Engineer: This site mixes exposed hydrophobic side chains with acids and arginines. How does an antibody cover the greasy parts while accommodating both kinds of charge? The target is a glycoside hydrolase family 13 N-terminal domain-containing protein from Actinomycetes.

Target sequence: MSDTRPGDPYLLGATWDGQGTNFAVYSSAGAYGGEVVLYLFDDNGRETRVPLAVDCDIWHARVPDVGPGQRYGFRASGPYD

Starting antibody Fv: VH: QVQLQESGPGLVAPSQSLSITCTVSGFSETYHSVNWVRQPPGKGLEWLGMINYYGYTSYNSALKSRLSISKDNSKSQVFLKMNSLHTDDTARYYCARSKFFTLAYWGQGTTLTVSS VL: DIVLTQSPASLSASVGETVTITCRASGNVYYLLAWYQQKQGKSPQLLVYSADDLADGVPSRFSGSGSGTQYSLKINSLQPEDFGSYYCQHLDDYSRTFGGGTKLEIK

Co-folded model of the target and the binder:
């Protein structure tokens, strides 16, 4: 996806380096036409979506200006959920 | 609710140093950074630098040699220091707090005039 | 070292018109682009984040779009309160630059 900010797919989980956070998660959702989306949550529970790139079933992104204390989650979707 | 207020000296002579304080209220448990932005009269916005909750800093590369950002978490204050002031540094200086990698909360700004 | 070029630098339009302001980046900024409104004598306010998401309380007549290096802010059915300046901004690890701004004047 040209609109994704790619991460490092070899750094599974959430890895912060002082400037931003690498997110990477394994999911086979792409094999079934689905996708994985990262969500960030604010203090009021409002969410924003972060697009992920995919490499060999590893969905990843680098998110600038996000670090420890940021609540987040992943959701998978697809035509055969 | 998040509120930010800048305070500074107003008028400073050339070659002196600037120190501006940003007081942040409205606690947040969510990760964030405090950013400094200035606006010369009649001109656009210029990002100066930031400090995050854990003390990491980043600066505008063109100004980095003259800038220092620090904080005092116990007083909820962030400080901007700028050395070797020029008349071109005359501007309104804002602090802004991030949310989701944007500058969502802004102070009213404080005016700095650099003049003899 | 991303440079953001906004156009036009200034724009005059009538109430009820639709206007579009553009922001061109010197390199790929992905989804990491925001738009701010600044009314005369006031602080900037966030309008759009992540290229096309409206900030809280922003009227639906505002919309953002674009990808890669080309982004736009569209204001449908322009209102008198929309007068002011508009700035795009890229925010990434080492680049948090603003565009040069667009001044919107209401006829």
């Amino acid at each position: 996806m040209s609109d994704t900010r790619p991460g490092d797919p070899y750094l599974l989980g959430a890895t912060w380096d002082g400037q931003g956070t690498n997110f990477a998660v394994y999911s086979s959702a792409g094999a079934y036409g689905g996708e994985v989306v990262l969500y960030l949550f604010d203090d009021n529970g409002r969410e924003t979506r972060v697009p992920l790139a995919v490499d060999c079933d590893i969905w990843h992104a680098r998110v600038p200006d996000v670090g420890p204390g940021q609540r987040y989650g992943f959701r998978a979707s697809g035509p055969y959920d | 609710q998040v509120q930010l207020q800048e305070s500074g000296p107003g008028l400073v002579a050339p070659s002196q140093s600037l120190s501006i304080t940003c007081t942040v209220s409205g606690f947040s448990e969510t990760y964030h950074s405090v950013n400094w932005v200035r606006q010369p009269p009649g001109k656009g916005l210029e990002w100066l630098g930031m400090i995050n909750y854990y003390g990491y800093t980043s600066y505008n590369s063109a100004l980095k040699s003259r800038l220092s950002i620090s904080k005092d978490n116990s007083k909820s204050q962030v400080f901007l220091k700028m050395n070797s002031l020029h008349t071109d540094d005359t501007a309104r200086y804002y602090c802004a707090r991030s949310k989701f990698f944007t500058l969502a909360y802004w102070g009213q700004g404080t005016t700095l005039t650099v003049s003899s | 070292d991303i440079v953001l070029t906004q156009s036009p630098a200034s724009l005059s339009a009538s109430v009820g018109e639709t206007v579009t302001i553009t922001c061109r980046a010197s390199g790929n900024v992905y989804y990491l682009l925001a738009w701010y409104q600044q009314k005369q004598g006031k602080s900037p306010q966030l309008l759009v984040y992540s290229a096309d998401d409206l900030a809280d309380g922003v009227p639906s007549r505002f919309s953002g779009s674009g990808s890669g290096t080309q982004y736009s802010l569209k204001i449908n059915s322009l209102q008198p309160e929309d007068f002011g300046s508009y700035y795009c901004q890229h925010l990434d690890d080492y680049s948090r630059t603003f565009g040069g701004g667009t001044k919107l004047e209401i006829k």

Analyst: The structures and changes in binding are all predictions, not measurements. Numbering runs sequentially along each chain. Antibody residues carry a chain name, and the residues they contact are the target's.

Engineer: The first step pairs heavy-chain Phe101Asp with light-chain Asn28Thr. The phenylalanine rests on Leu40, Val50 and Val63; the asparagine has no steady partner.

Analyst: Predicted binding is weaker. The pose changes, with the aspartate pairing with Arg49 and the threonine still free. A salt bridge probably cannot repay the lost hydrophobic packing.

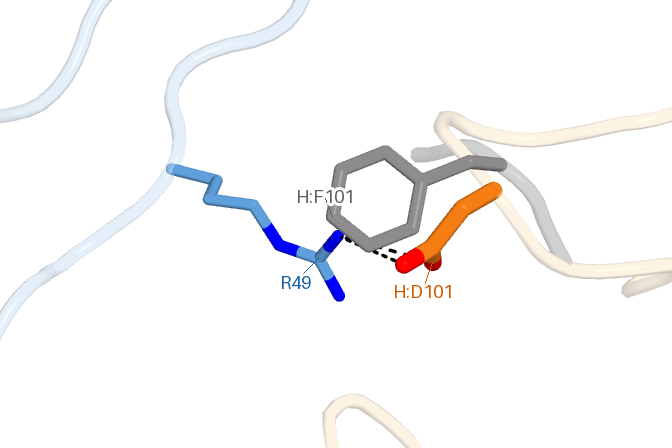
Heavy-chain Phe101Asp with target Arg49, showing the old side chain in gray, the new in orange and the target in blue. Here and below, any dashes link polar atoms that lie close in one sampled model; a bond that most other predictions lack is treated as absent in the text.

Engineer: What about heavy-chain Phe101Tyr, over that same patch?

Analyst: Predicted binding is far weaker, and no reliable pose emerges. The added hydroxyl may be crowded or unsatisfied among nonpolar side chains.

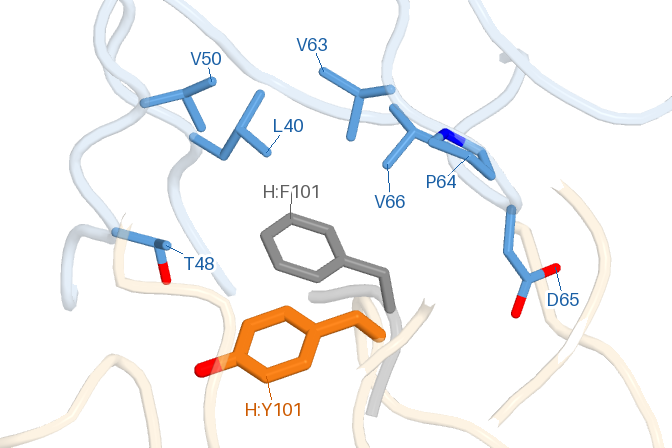
Heavy-chain Phe101Tyr with target Leu40, Val50 and Val63.

Engineer: Next come heavy-chain Ser33Asn, where serine hydrogen-bonds to Asp65, and light-chain Leu54Arg, where leucine has no lasting contact.

Analyst: The pair gives weaker predicted binding. Asparagine keeps the bond and arginine finds no partner. Heavy-chain Ser28 loses its bond to Asp43, but the contacts offer no clear cause.

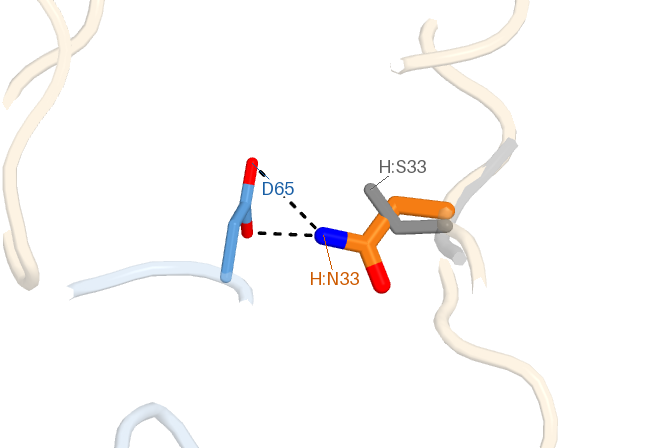
Heavy-chain Ser33Asn with target Asp65.

Engineer: And heavy-chain Tyr31Gln with Phe101Asn? The tyrosine lies along Asp65, Val66, Gly67 and Gln70, while the phenylalanine covers its hydrophobic patch.

Analyst: Predicted binding weakens. The pose shifts, glutamine only grazes the target, and asparagine bonds to the Pro64 backbone. Heavy-chain Ser28 and Thr30 lose hydrogen bonds to Asp43. Small polar groups seem poor substitutes for these rings.

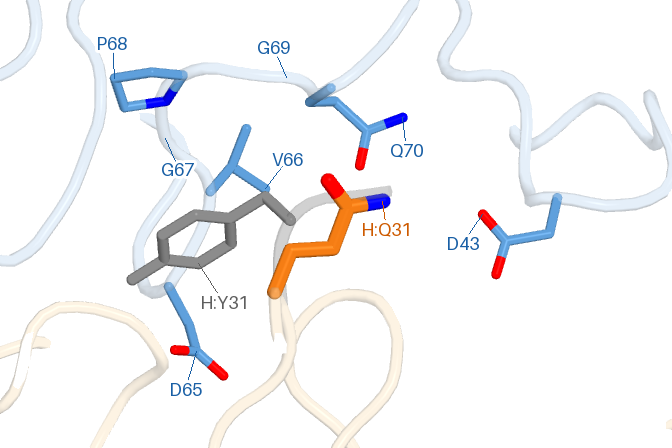
Heavy-chain Tyr31Gln with target Asp43 and the Asp65 to Gln70 loop.

Engineer: Take heavy-chain Tyr56Ile with light-chain Tyr30Trp. The former tyrosine contacts Trp16 and Gly18, the latter Asp3 through Pro6.

Analyst: Predicted binding is stronger, and this becomes the incumbent. Isoleucine keeps the same partners, tryptophan covers Thr4 through Pro6, and heavy-chain Tyr31 gains a hydrogen bond to Asp65. The broader ring may suit the target's N-terminal stretch, though either mutation could be responsible.

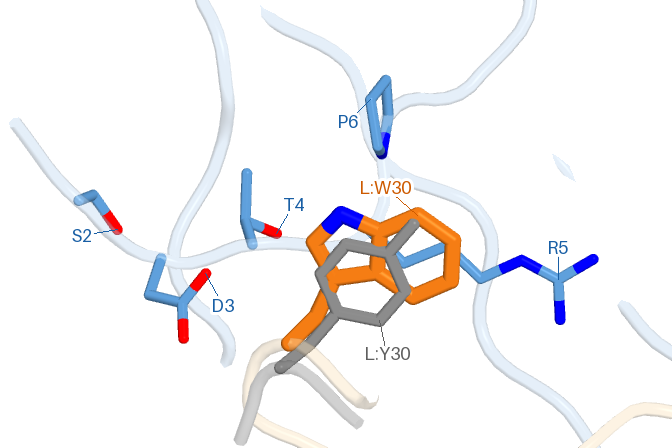
Light-chain Tyr30Trp with target Ser2 through Pro6.

Engineer: Now light-chain Trp30Glu replaces that ring on Thr4 through Pro6, while heavy-chain Ser28Phe replaces a serine bonded to Asp43.

Analyst: Much weaker binding is predicted, with no dependable pose. Phenylalanine cannot donate the serine's hydrogen bond, and glutamate offers little packing surface; both could matter.

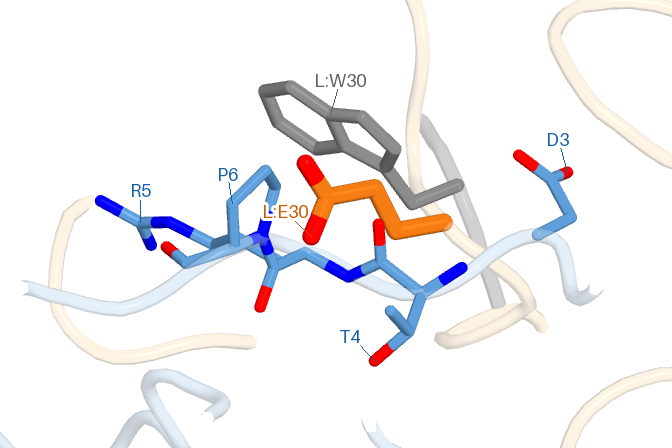
Light-chain Trp30Glu with target Asp3 through Pro6.

Engineer: How do heavy-chain Tyr31Leu, Arg97Tyr and Lys99Tyr fare? The tyrosine packs and hydrogen-bonds along the Asp65 loop, the arginine brushes Asp43, and the lysine salt-bridges Asp42.

Analyst: Predicted binding is far weaker. Leucine scarcely reaches the loop, and heavy-chain Tyr97 has no steady partner. Heavy-chain Tyr99 hydrogen-bonds to Asp42 and lies against Arg46, which probably cannot replace the charge pair and loop packing.

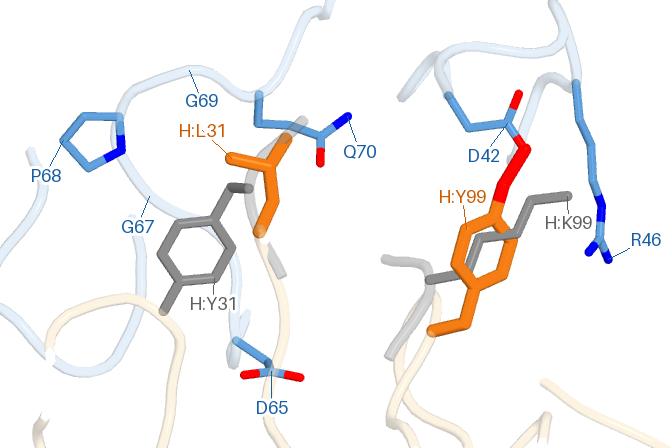
Heavy-chain Tyr31Leu and Lys99Tyr with target Asp42, Arg46 and the Asp65 loop.

Engineer: Consider heavy-chain Ser98Tyr, Lys99Thr and Phe101Asn. Serine grazes Asp65, lysine pairs with Asp42, and phenylalanine sits on Leu40 and Val63.

Analyst: Together they leave predicted binding much weaker and the pose uncertain. Added bulk, lost charge and lost hydrophobic surface are all plausible causes.

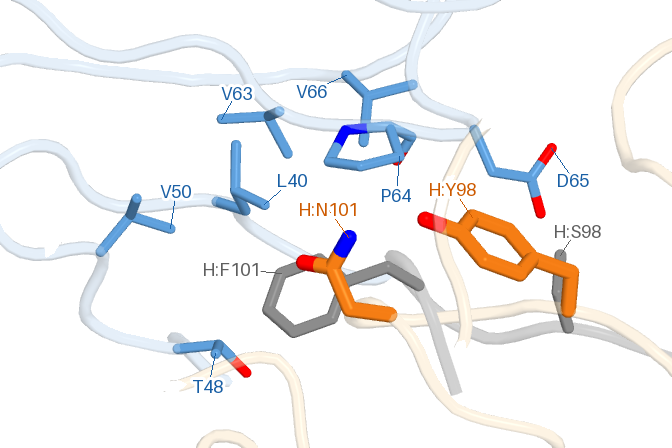
Heavy-chain Phe101Asn and Ser98Tyr with target Leu40, Val63 and Asp65.

Engineer: Light-chain Tyr49Leu changes a framework residue resting on Thr48. What happens?

Analyst: Stronger predicted binding makes this the incumbent. Leucine still meets Thr48, while heavy-chain Phe100 trades Gln70 for Glu47 and heavy-chain Phe101 reaches Val66. The smaller side chain may let those rings settle better.

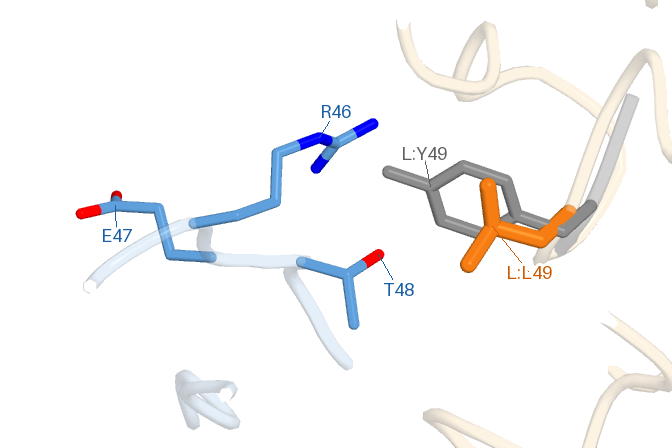
Light-chain Tyr49Leu with target Arg46, Glu47 and Thr48.

Engineer: Then heavy-chain Tyr53Phe joins light-chain Ala55Tyr and Asp56Trp. The tyrosine has no steady contact, the alanine skims Arg46, and the aspartate salt-bridges Arg46 while sitting near Asp42.

Analyst: Predicted binding strengthens, so all three enter the incumbent. Tryptophan lies against Arg46, and the other new rings have no lasting partners. Light-chain Ser50 gains a hydrogen bond to the Arg49 backbone, and light-chain Asp52 a salt bridge with Arg49. Relieving repulsion from Asp42 may help, but no mutation is isolated.

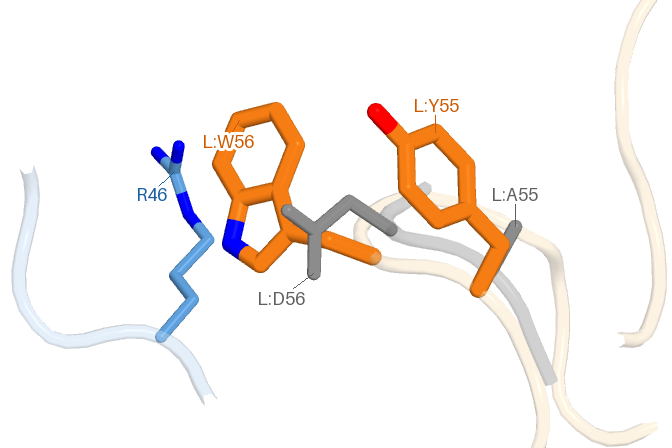
Light-chain Asp56Trp and Ala55Tyr with target Arg46.

Engineer: What of heavy-chain Asn52Leu and Ile56Asp with light-chain Arg96Glu? Asparagine bonds to the Gly18 backbone, isoleucine rests on Gly18, and arginine pairs with Asp65.

Analyst: Binding is predicted to be far weaker. Leucine meets Gln19, neither new acid holds a contact, and heavy-chain Tyr31 loses hydrogen bonds to Asp65 and Gly69. Reversing the charge facing Asp65 is a likely contributor.

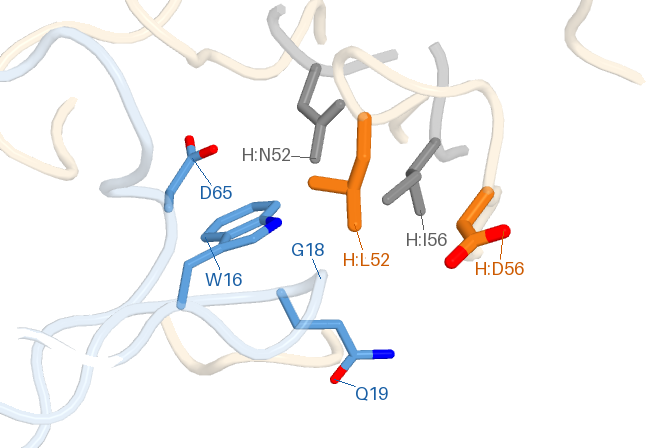
Heavy-chain Asn52Leu and Ile56Asp with target Trp16, Gly18, Gln19 and Asp65.

Engineer: Next are heavy-chain Tyr54Lys and Phe100Glu with light-chain Asp53Gln. Tyrosine packs and bonds at Pro68, phenylalanine spans Leu40 through Asp42 plus Glu47 and Thr48, and aspartate engages Thr48 and Arg49.

Analyst: This step weakens predicted binding. Lysine moves to Trp16, glutamate keeps only Leu40 and Thr48, and glutamine trades the Arg49 salt bridge for a bond to its backbone. Lost aromatic packing and charge pairing may share the cost.

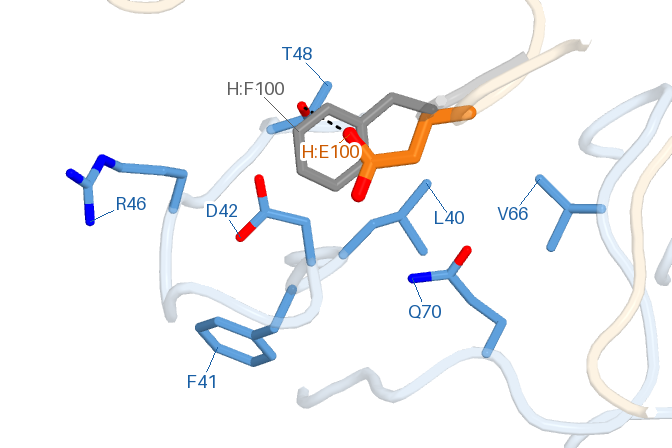
Heavy-chain Phe100Glu with target Leu40, Phe41, Asp42 and Thr48.

Engineer: And light-chain Asp93Gly? The aspartate bridges Arg5 and Arg62 and touches Gln19.

Analyst: That single mutation makes predicted binding far weaker. Glycine only brushes the surface, and heavy-chain Tyr31 loses Gly69 and Gln70. A carboxylate between the arginines appears important, although glycine may also loosen the loop.

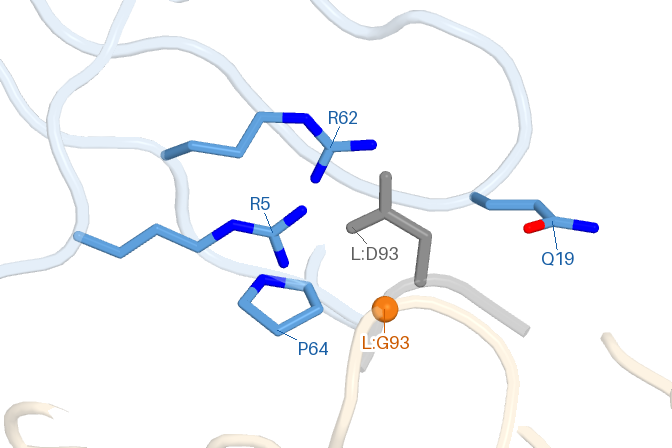
Light-chain Asp93Gly with target Arg5, Gln19, Arg62 and Pro64.

Engineer: Suppose light-chain Trp30Asp, Asp53Asn and Asp93Val come together. The ring lines Ser2 through Pro6; the first aspartate holds Thr48 and Arg49, the second Arg5 and Arg62.

Analyst: Predicted binding is much weaker, without a trustworthy pose. Removing the arginines' acidic partners probably compounds the loss of the ring.

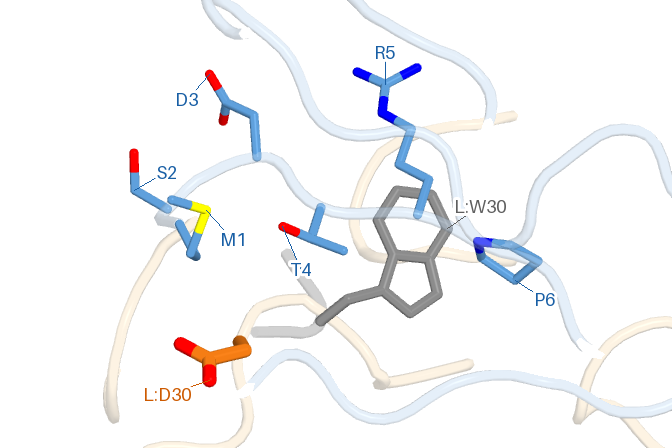
Light-chain Trp30Asp with target Met1 through Pro6.

Engineer: What does light-chain Ser50Tyr do, where serine bonds to the Arg49 backbone?

Analyst: It yields weaker predicted binding. Tyrosine bonds to Thr4 and covers Val50 and Pro51, but light-chain Trp30 and Tyr31 lose bonds to the backbone of Thr4 and Asp3, respectively. Its new contacts seem to come at its neighbors' expense.

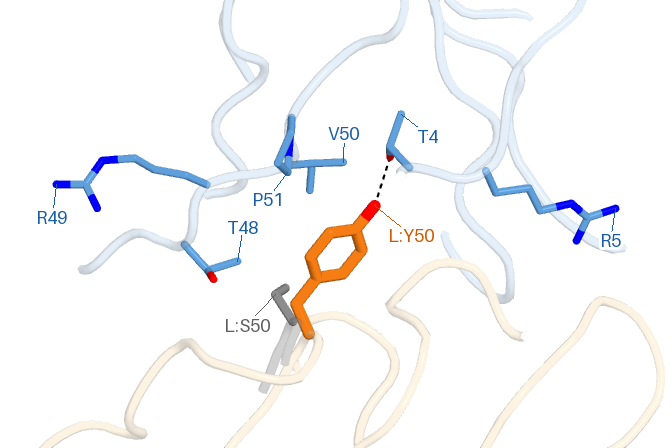
Light-chain Ser50Tyr with target Thr4, Arg49, Val50 and Pro51.

Engineer: Take heavy-chain Phe100Tyr with light-chain Tyr31Met and Trp56Asn. Phenylalanine spans the patch around Leu40, tyrosine contacts Asp3, Thr4, Val50, Pro51 and Arg62, and tryptophan covers Arg46.

Analyst: The prediction is far weaker binding. The new tyrosine keeps most of its packing and bonds to the Asp42 backbone, but methionine and asparagine merely graze Asp3 and Arg46. That suggests the lost light-chain rings matter, without clearing the added hydroxyl.

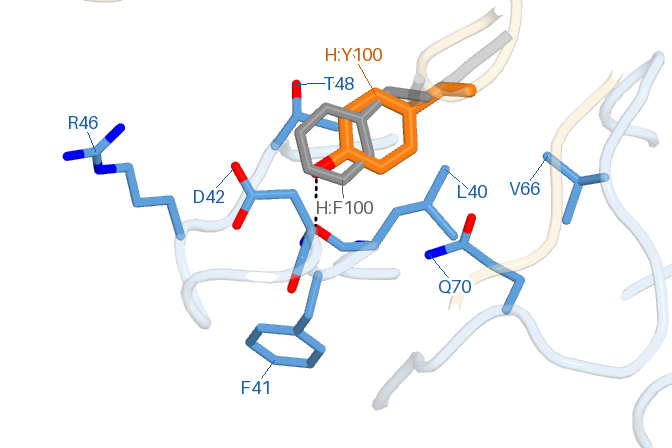
Heavy-chain Phe100Tyr with target Leu40, Phe41, Asp42, Thr48 and Gln70.

Engineer: How about heavy-chain Ser28Arg and Ser98Lys? These serines bond to Asp43 and skim Asp65, respectively.

Analyst: Predicted binding is much weaker, and no convincing pose forms. Although the charges complement those acids, the long side chains may not fit.

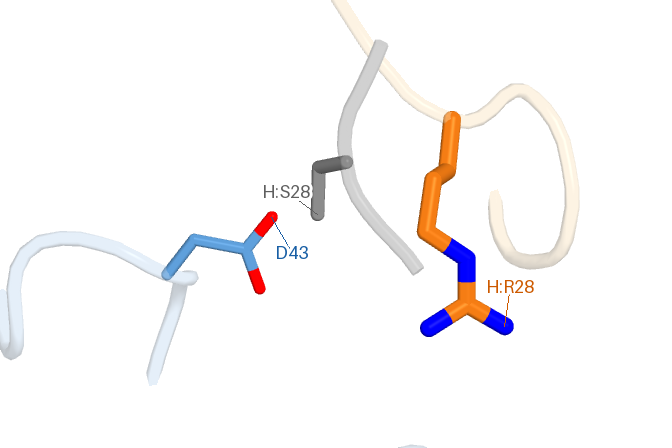
Heavy-chain Ser28Arg with target Asp43.

Engineer: And heavy-chain Tyr31Thr? The tyrosine packs against Trp16 and the Asp65 loop, hydrogen-bonding to Asp65 and, through its backbone, Gly69.

Analyst: Predicted binding becomes far weaker. Threonine holds no steady contact, while heavy-chain Thr30 and Tyr54 lose bonds to Asp43 and Pro68. The ring seems to brace this region, consistent with the steps containing glutamine or leucine here.

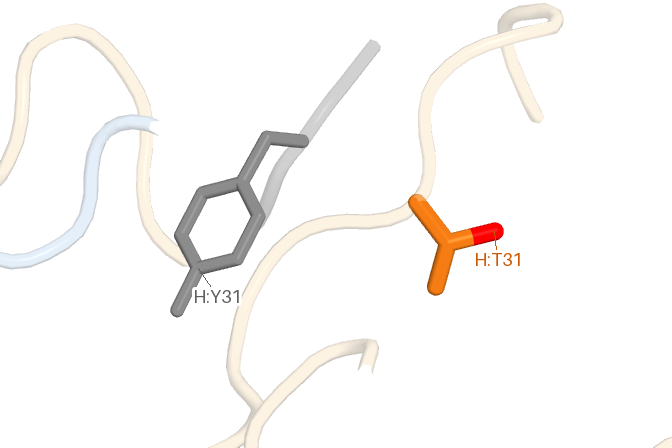
Close-up of heavy-chain Tyr31Thr.

Engineer: Which design is best overall?

Analyst: The incumbent carrying heavy-chain Tyr53Phe and Tyr56Ile with light-chain Tyr30Trp, Tyr49Leu, Ala55Tyr and Asp56Trp. Its interface is modelled confidently, and its predicted binding is far stronger than at the start.

Final sequences: VH: QVQLQESGPGLVAPSQSLSITCTVSGFSETYHSVNWVRQPPGKGLEWLGMINFYGITSYNSALKSRLSISKDNSKSQVFLKMNSLHTDDTARYYCARSKFFTLAYWGQGTTLTVSS VL: DIVLTQSPASLSASVGETVTITCRASGNVWYLLAWYQQKQGKSPQLLVLSADDLYWGVPSRFSGSGSGTQYSLKINSLQPEDFGSYYCQHLDDYSRTFGGGTKLEIK

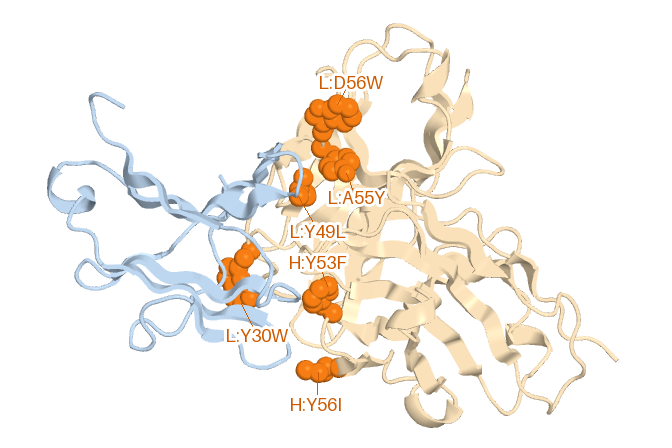
The final complex, with the target pale blue, the binder pale orange and side chains changed from the start as orange spheres.

Engineer: So what does this target want?

Analyst: The predictions favor rings over its broad surfaces and matched charges around them. Single mutations support heavy-chain Phe101 on Leu40, Val50 and Val63, heavy-chain Tyr31 along the Asp65 loop, and light-chain Asp93 between Arg5 and Arg62. They also favor light-chain Leu49 and Ser50 over tyrosines.

Combined steps suggest, less firmly, keeping heavy-chain Phe100 near Leu40, light-chain Trp30 and Tyr31 along the N-terminus, and light-chain Trp56 on Arg46. They likewise favor heavy-chain Lys99 facing Asp42, light-chain Arg96 facing Asp65, and light-chain Asp53 facing Arg49.

The predictions argue against polar groups on the Leu40 and Val63 patch, even a single hydroxyl, against stripping these charge pairs, and against bulk at heavy-chain Ser28 and Ser98 or light-chain Ser50.